# Reading a minibinder interface with Arabidopsis phospholipase C 4

The target was the PI-PLC X-box domain of phosphoinositide phospholipase C 4 from Arabidopsis thaliana: QNMDAPLSHYFIFTGHNSYLTGNQLSSNCSELPIADALRRGVRVVELDLWPRGTDDVCVKHGRTLTKEVKLGKCLESIKANAFAISKYPVIITLEDHLTPKLQFKVAKMITQTFGDMLYYHDSQGCQEFPSPEELKEKILISTK

The starting design was a 79-residue minibinder: QRVEVKARLILYGLYVIEIILENKKGIYVMSLLFYKEGDKLKQLGKDPLDNFSEEDIEAIKEAIKEKLGVKEVELNRYQ

The predicted pose of the binder on its target:
């Protein structure tokens, strides 16, 4: 079986090791729902991914939130709201606390949810450097 | 007051800037998206910066300028 880290295989990996939460959990609106933040113009959403049992994944948010949310609901909310009021790209930062098996499951969920909205850097970036215009209405995945 | 800045290059010119601000009211953590064009860093989107003083905003801009080596930083606030 391939035991590579599937998230880094399918997504842009920046290599940065910050444990900082995203601005949807920021000091101003740390309990602000993802949808509300996106509709106010926020472009960075951070998801802390944790195992839920052996076969599932949940999301935990911020220093003041103890609620667990199913990853699927978070992804659908992002899809529905990312470009409601802004065409600028949305960066989803993943803070990954998962096993390789669950990482693969997450990669599949992200791909299936966003489809053509995902930006894949690999094949075109070497020849042309994208502008903000070329990234409009795209979702970029960054892993920590 | 203290400001720490960490920058992550996502792809050509596109940065996620993580900011830790400590002021009299506490410690605040945020991540903002920027596009770098020459010596200017322009925020994409808007963020809830209304609760910060002008002194805090200027400290944030200066820390970003120093970290990224740019001369100008544009921040967008909620209206």
């Amino acid at each position: 079986q391939n035991m590579d880290a599937p998230l880094s295989h399918y997504f842009i990996f920046t290599g940065h090791n910050s444990y900082l939460t995203g601005n949807q959990l920021s000091s101003n609106c740390s309990e602000l729902p993802i949808a509300d933040a996106l509709r106010r113009g926020v472009r960075v959403v951070e998801l802390d991914l944790w195992p839920r049992g052996t076969d599932d994944v949940c999301v935990k948010h911020g220093r003041t939130l103890t609620k667990e949310v199913k990853l699927g609901k978070c992804l659908e909310s992002i899809k529905a709201n990312a470009f409601a009021i802004s065409k600028y790209p949305v960066i989803i930062t993943l803070e990954d606390h998962l096993t390789p098996k669950l990482q693969f499951k997450v990669a599949k969920m992200i791909t299936q949810t966003f489809g053509d909205m995902l930006y894949y850097h690999d094949s075109q970036g070497c020849q042309e450097f994208p502008s903000p215009e070329e990234l409009k209405e795209k979702i970029l995945i960054s892993t920590k | 007051q203290r400001v720490e800045v960490k920058a992550r290059l996502i792809l050509y010119g596109l940065y996620v800037i993580e900011i830790i601000l400590e002021n009299k009211k506490g410690i605040y953590v945020m991540s903002l998206l920027f596009y770098k064009e020459g010596d200017k860093l322009k925020q994409l989107g808007k963020d809830p910066l209304d609760n910060f003083s002008e002194e805090d905003i200027e400290a944030i801009k200066e820390a970003i300028k120093e970290k990224l080596g740019v001369k100008e930083v544009e921040l967008n606030r909620y209206q």

Three binder strands lay across a hydrophobic patch around target Val44 and Ile91. Nearby, target Phe129, Pro130 and Pro132 offered more nonpolar surface, while a binder loop met target Gly41 and Tyr88. All structures and binding effects described here, however plausible, were computed rather than measured. Each variant was made by mutating the current lead, the best binder so far, and was compared with it.

## The loops and strands at the site

Modeling suggested that, with p.Tyr12Ser and p.Leu44Ile, the binder lost affinity. Binder Tyr12 had rested against target Phe129, and binder Leu44 against target Tyr88. Serine may have offered too little nonpolar surface, but the variant could not be placed reliably. The starting design remained the current lead.

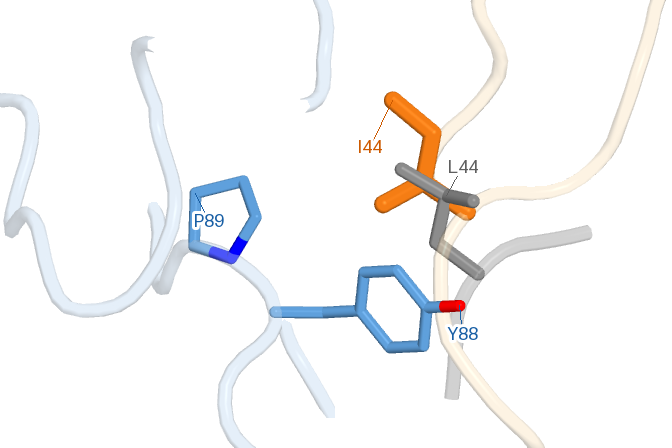
Binder p.Leu44Ile beside target Tyr88 and Pro89, with the old side chain gray, the new one orange and target residues blue. Here and below, any dashes link polar atoms that lie close in one sampled model; some don't hold up in repeat predictions, and the text doesn't count them.

For p.Leu9Arg with p.Lys46Glu, the predicted verdict was favorable, and this variant became the current lead. Binder Lys46 had made backbone hydrogen bonds with target Gly41 and Val42. In a shifted pose, the glutamate nestled against target Gly41, Ile85, Ser86 and Tyr88 and hydrogen-bonded to that serine, whose hydroxyl suits a carboxylate. Binder Arg9 had no lasting contact, making the glutamate the likelier, though unproven, contributor.

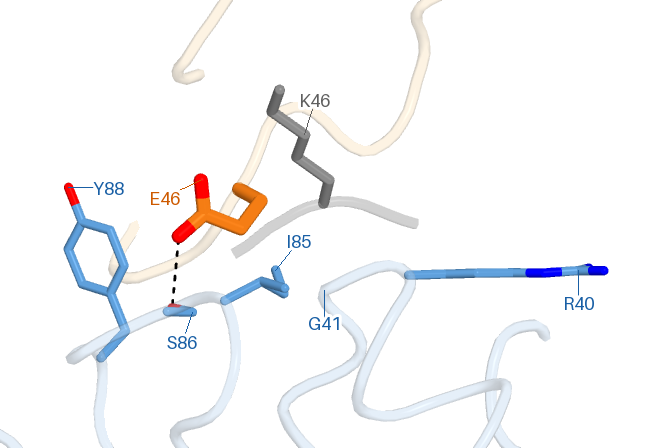
Binder p.Lys46Glu among target Gly41, Ile85, Ser86 and Tyr88.

Our model suggested that p.Tyr35Val with p.Gly45Tyr severely hindered recognition. Binder Tyr35 had touched target Pro132 and hydrogen-bonded to the backbone of target Pro130, while binder Gly45 had grazed target Arg43 and Tyr88. No dependable pose emerged to distinguish lost strand contacts from a disturbed loop.

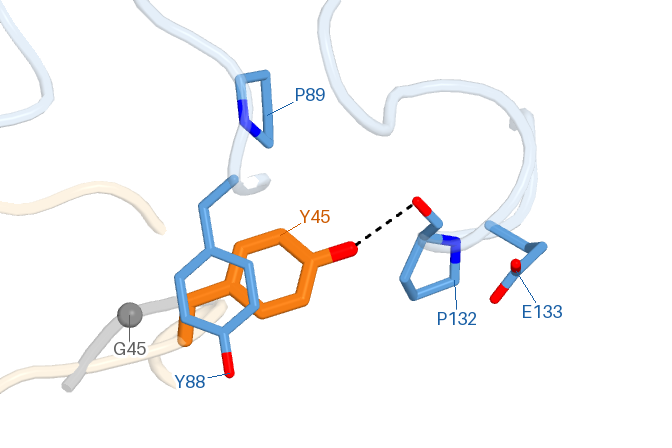
Binder p.Gly45Tyr near target Tyr88, Pro89 and Pro132, with the old binder laid onto the new pose.

For the p.Ile10Gln and p.Tyr12Leu variant, predicted binding weakened. Binder position 10 traded hydrophobic contact with target Ile91 for a hydrogen bond to target Ser142, while binder Leu12 still met target Phe129. The pose moved, breaking the bond between binder Arg8 and target Thr93. The new polar contact may not have repaid these losses.

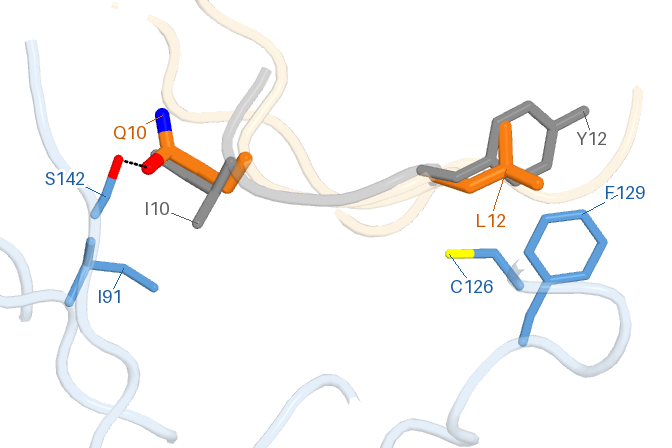
Binder p.Ile10Gln and p.Tyr12Leu near target Ile91, Phe129 and Ser142, with the old binder laid onto the new pose.

## The binder's third strand

Modeling suggested that, upon p.Tyr35Trp, the binder gained affinity, and the mutation was kept. The tyrosine's hydrogen bond disappeared, but the larger indole spread across target Pro130, Ser131, Pro132 and Leu135. Aromatic faces pair well with proline rings, so broad coverage probably mattered more here than the hydroxyl.

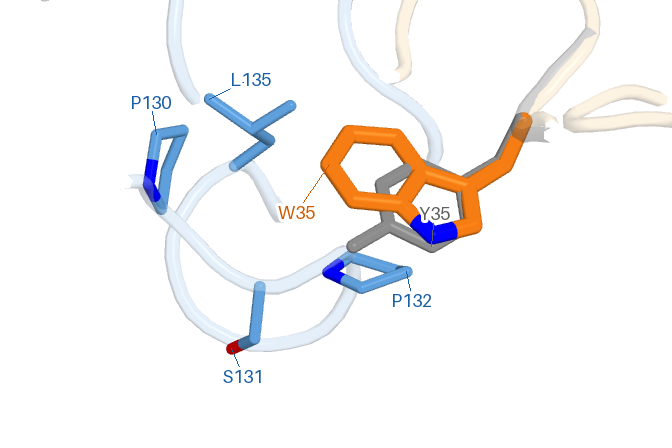
Binder p.Tyr35Trp near target Pro130, Ser131, Pro132 and Leu135, with the old binder laid onto the new pose.

The computed verdict on p.Trp35Tyr with p.Asp47Ser was unfavorable. The restored tyrosine reached only target Ser131 and Pro132, and binder position 47 had no stable contact in either form. This agreed with the preference for tryptophan, although the second mutation could have contributed.

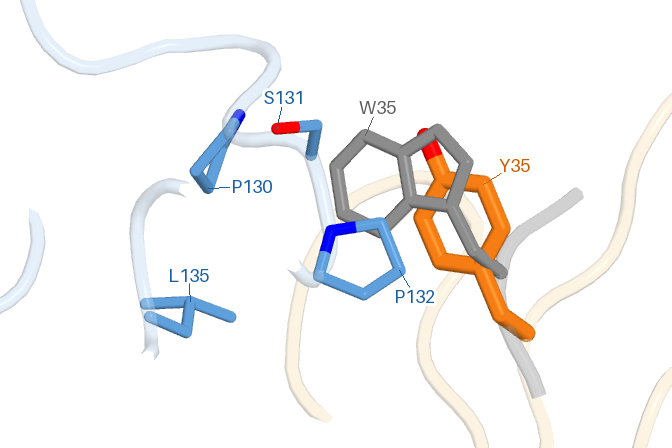
Binder p.Trp35Tyr beside target Pro130, Ser131, Pro132 and Leu135.

Our model suggested that p.Tyr12Pro with p.Tyr28Phe slightly enhanced recognition, and both entered the current lead. Binder Pro12 preserved the contact with target Phe129 and may have stiffened its loop. Binder position 28, previously unengaged, now lay against target Gly22, and binder Ile10 regained contact with target Ile91. Neither mutation was tested alone.

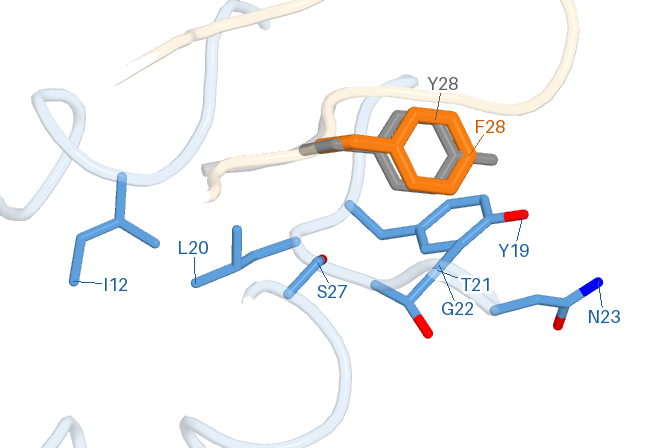
Binder p.Tyr28Phe near target Tyr19, Leu20 and Gly22.

For the p.Val29Thr variant, predicted binding strength stayed about level, leaving the current lead in place. The valine had only brushed target Leu20, and the similarly sized threonine merely skimmed that loop. So peripheral a side chain probably had little to gain from a hydroxyl.

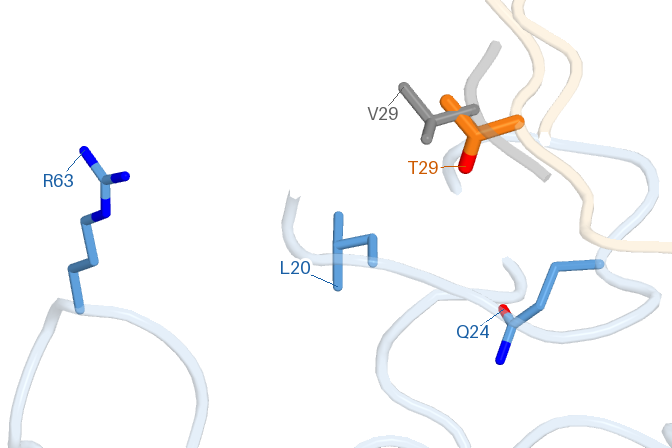
Binder p.Val29Thr near target Leu20, Gln24 and Arg63.

Modeling suggested that the binder roughly retained its affinity with p.Leu14Ile and p.Val29Ser, and neither was kept. Binder Ile14 touched target Leu135 as leucine had. Binder Ser29 formed hydrogen bonds to the backbone of target Leu25, Ser26 and Asn28, perhaps merely replacing bonds to water.

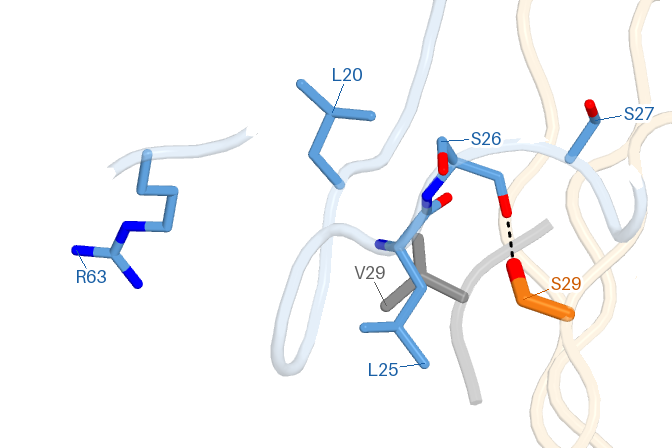
Binder p.Val29Ser near target Leu20, Leu25 and Ser26.

## The binder loop facing target Tyr88

For p.Gly45Leu with p.Asn51Lys, the predicted verdict was strongly unfavorable. Binder Gly45 had made only glancing contacts and binder Asn51 no steady ones, and the variant's placement was uncertain. Glycine permits backbone angles that other residues resist, so the loop's shape may have depended on it.

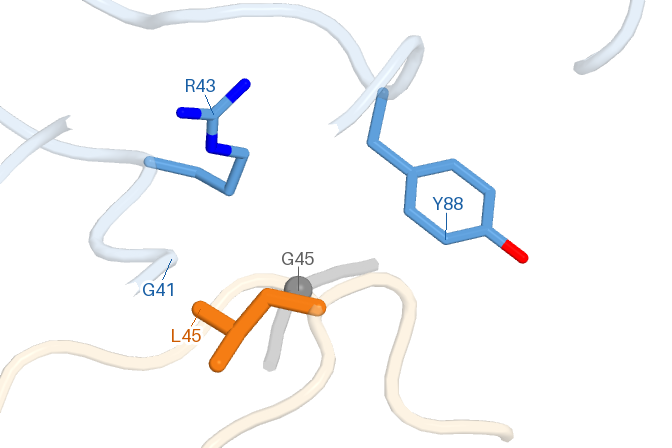
Binder p.Gly45Leu beside target Gly41, Arg43 and Tyr88.

Our model suggested that p.Gly45Tyr with p.Glu46Tyr greatly hindered recognition. Binder Tyr45 occupied the glutamate's former site around target Ser86 and Tyr88, while binder Tyr46 hydrogen-bonded to target Ser26 instead. The binder's strands lost contacts with target Val44, Pro89 and Leu135, suggesting that the rings were accommodated at the expense of packing elsewhere.

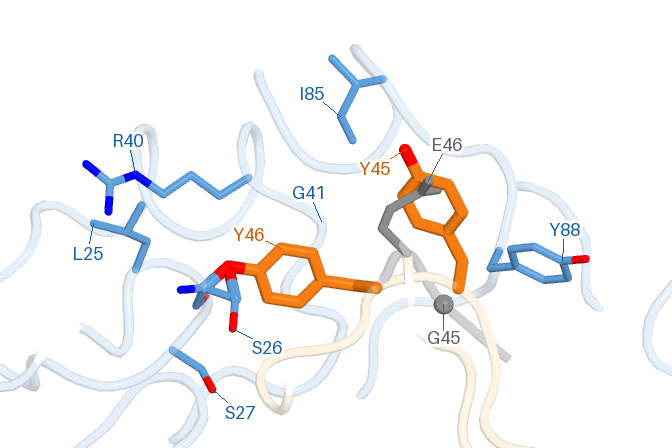
Binder p.Gly45Tyr and p.Glu46Tyr near target Ser26, Gly41 and Tyr88.

For the p.Leu44Ile and p.Asn51Tyr variant, modeled binding strength shrank. Binder Ile44 reached beyond target Tyr88 to target Pro89 and Pro132, and binder Tyr51 found target Gln1. However, binder Ile10 and Val16 both left target Ile91 as the pose changed, which may have outweighed those additions.

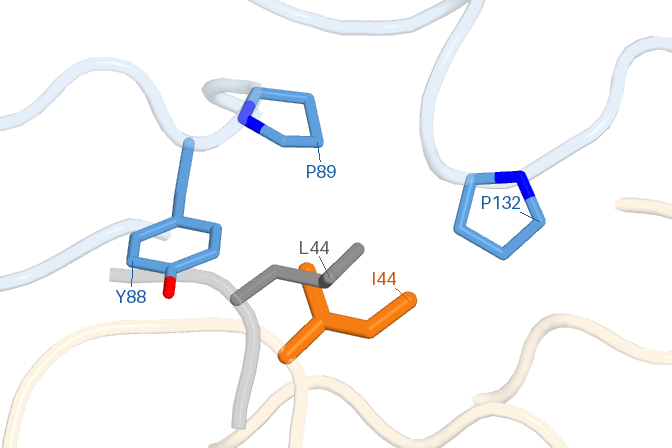
Binder p.Leu44Ile beside target Tyr88, Pro89 and Pro132.

## The surface around target Leu135

Modeling suggested that affinity changed little upon p.Leu14Tyr and p.Trp35Leu, so the current lead stood. Binder Leu35 kept contact with target Pro132 but lost target Ser131. Binder Tyr14 still touched target Leu135 and added packing and a hydrogen bond at target Pro130, possibly compensating for its smaller neighbor.

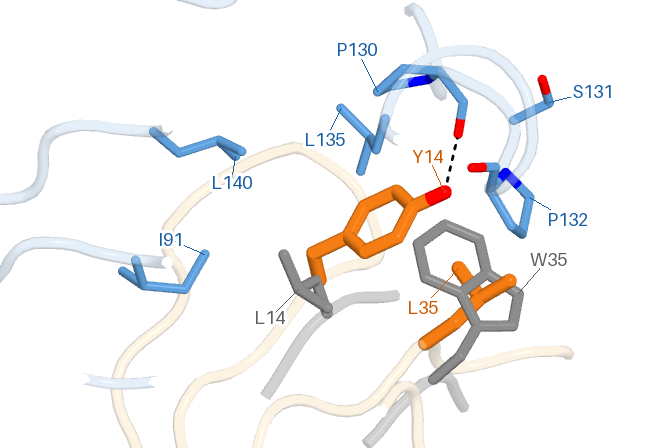
Binder p.Leu14Tyr and p.Trp35Leu near target Pro130, Pro132 and Leu135.

The computed verdict on p.Leu14Trp with p.Phe28Tyr was unfavorable. Binder Trp14 extended from target Leu135 onto the surrounding prolines, and binder position 28 moved from target Gly22 to target Leu20 and Leu25. Meanwhile, binder Glu46 lost its hold on target Gly41 and Ser86, a plausible cost of the rearrangement.

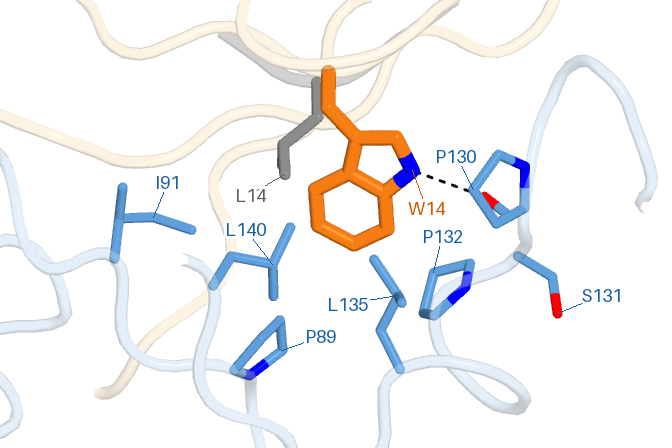
Binder p.Leu14Trp among target Pro89, Pro130, Pro132 and Leu135.

## The periphery and the binder's first strand

Our model suggested that p.Lys24Glu with p.Leu75Ile slightly enhanced recognition, and both were carried forward. The pose shifted, but neither position consistently touched the target before or after, so the contacts did not explain the gain.

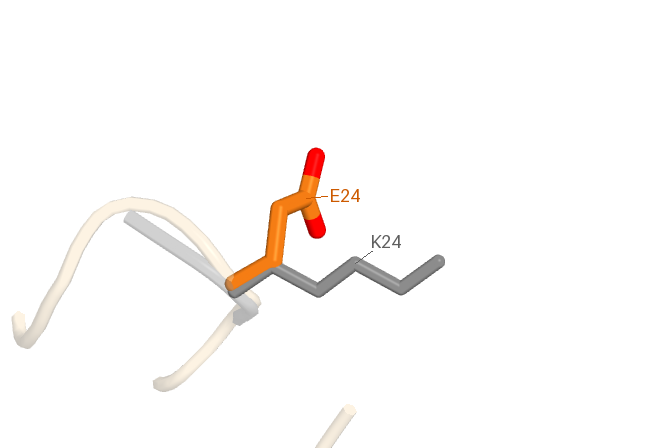
Binder p.Lys24Glu, with the old binder laid onto the new pose and no target residue close enough to draw.

When p.Val29Thr was tried on this newer background, predicted binding strength was largely unchanged. Its own contacts remained faint, and although binder Glu18 gained a salt bridge to target Lys144, the variant did not replace the current lead.

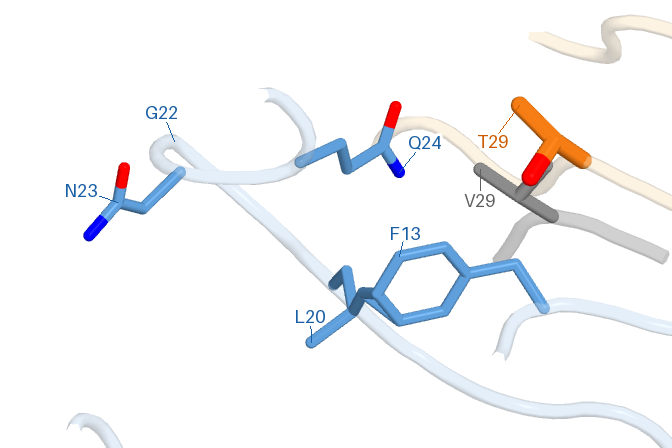
Binder p.Val29Thr near target Phe13, Leu20, Gly22 and Gln24.

Modeling suggested that, with p.Ile10Leu and p.Asn76Ile, the binder kept about the same affinity, and neither was adopted. Binder Leu10 maintained contact with target Ile91 and added target Phe13, while binder position 76 lost a marginal contact with target Tyr88. Either aliphatic residue seemed to suit position 10.

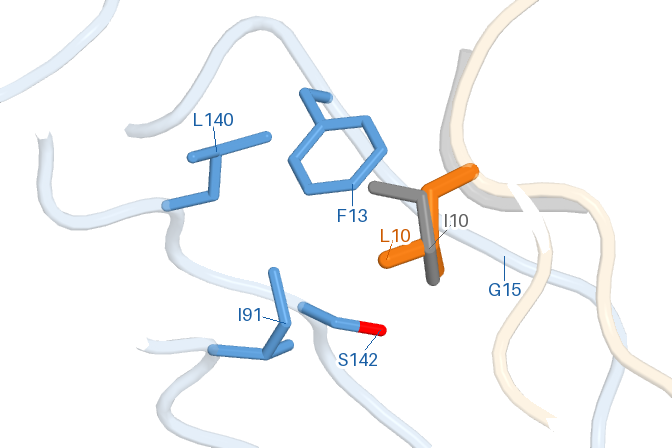
Binder p.Ile10Leu near target Phe13, Ile91 and Leu140.

## The whole interface

The best design carried p.Leu9Arg, p.Tyr12Pro, p.Lys24Glu, p.Tyr28Phe, p.Tyr35Trp, p.Lys46Glu and p.Leu75Ile. It was predicted to bind far better than the starting design, with moderate confidence in its modeled interface.

Its sequence was: QRVEVKARRILPGLYVIEIILENEKGIFVMSLLFWKEGDKLKQLGEDPLDNFSEEDIEAIKEAIKEKLGVKEVEINRYQ

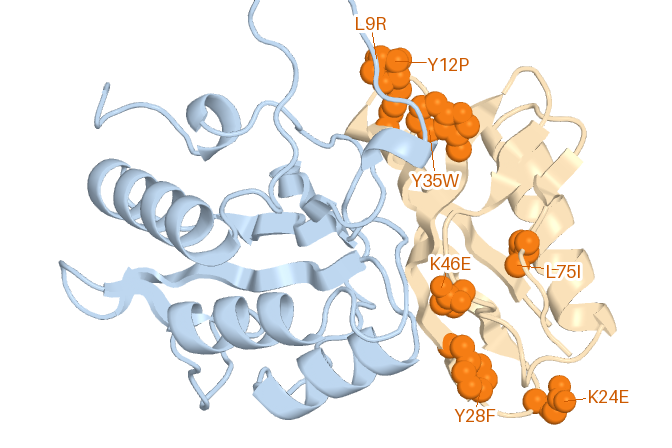
The final complex, with the target pale blue, the binder pale orange and side chains that differ from the start as orange spheres.

The predictions favored aliphatic side chains at binder positions 10, 16 and 33 over target Val44, Pro89 and Ile91, with binder Leu11 and Leu14 covering target Pro130, Leu135 and Leu140. They preferred tryptophan to tyrosine at binder position 35, beside target Pro132, the only gain traced to a single mutation. Polar contacts completed the favored interface: binder Glu46 bonded to target Ser86, binder Arg8 to target Thr93 and Ser142, and binder Lys6 to target Tyr19.

The predictions argued most strongly against bulky replacements for binder Gly45, and also against isoleucine at binder position 44, glutamine at 10, serine at 12 and tryptophan at 14, although each came with a second mutation. Extra contacts at the edges tended not to help when established ones were lost.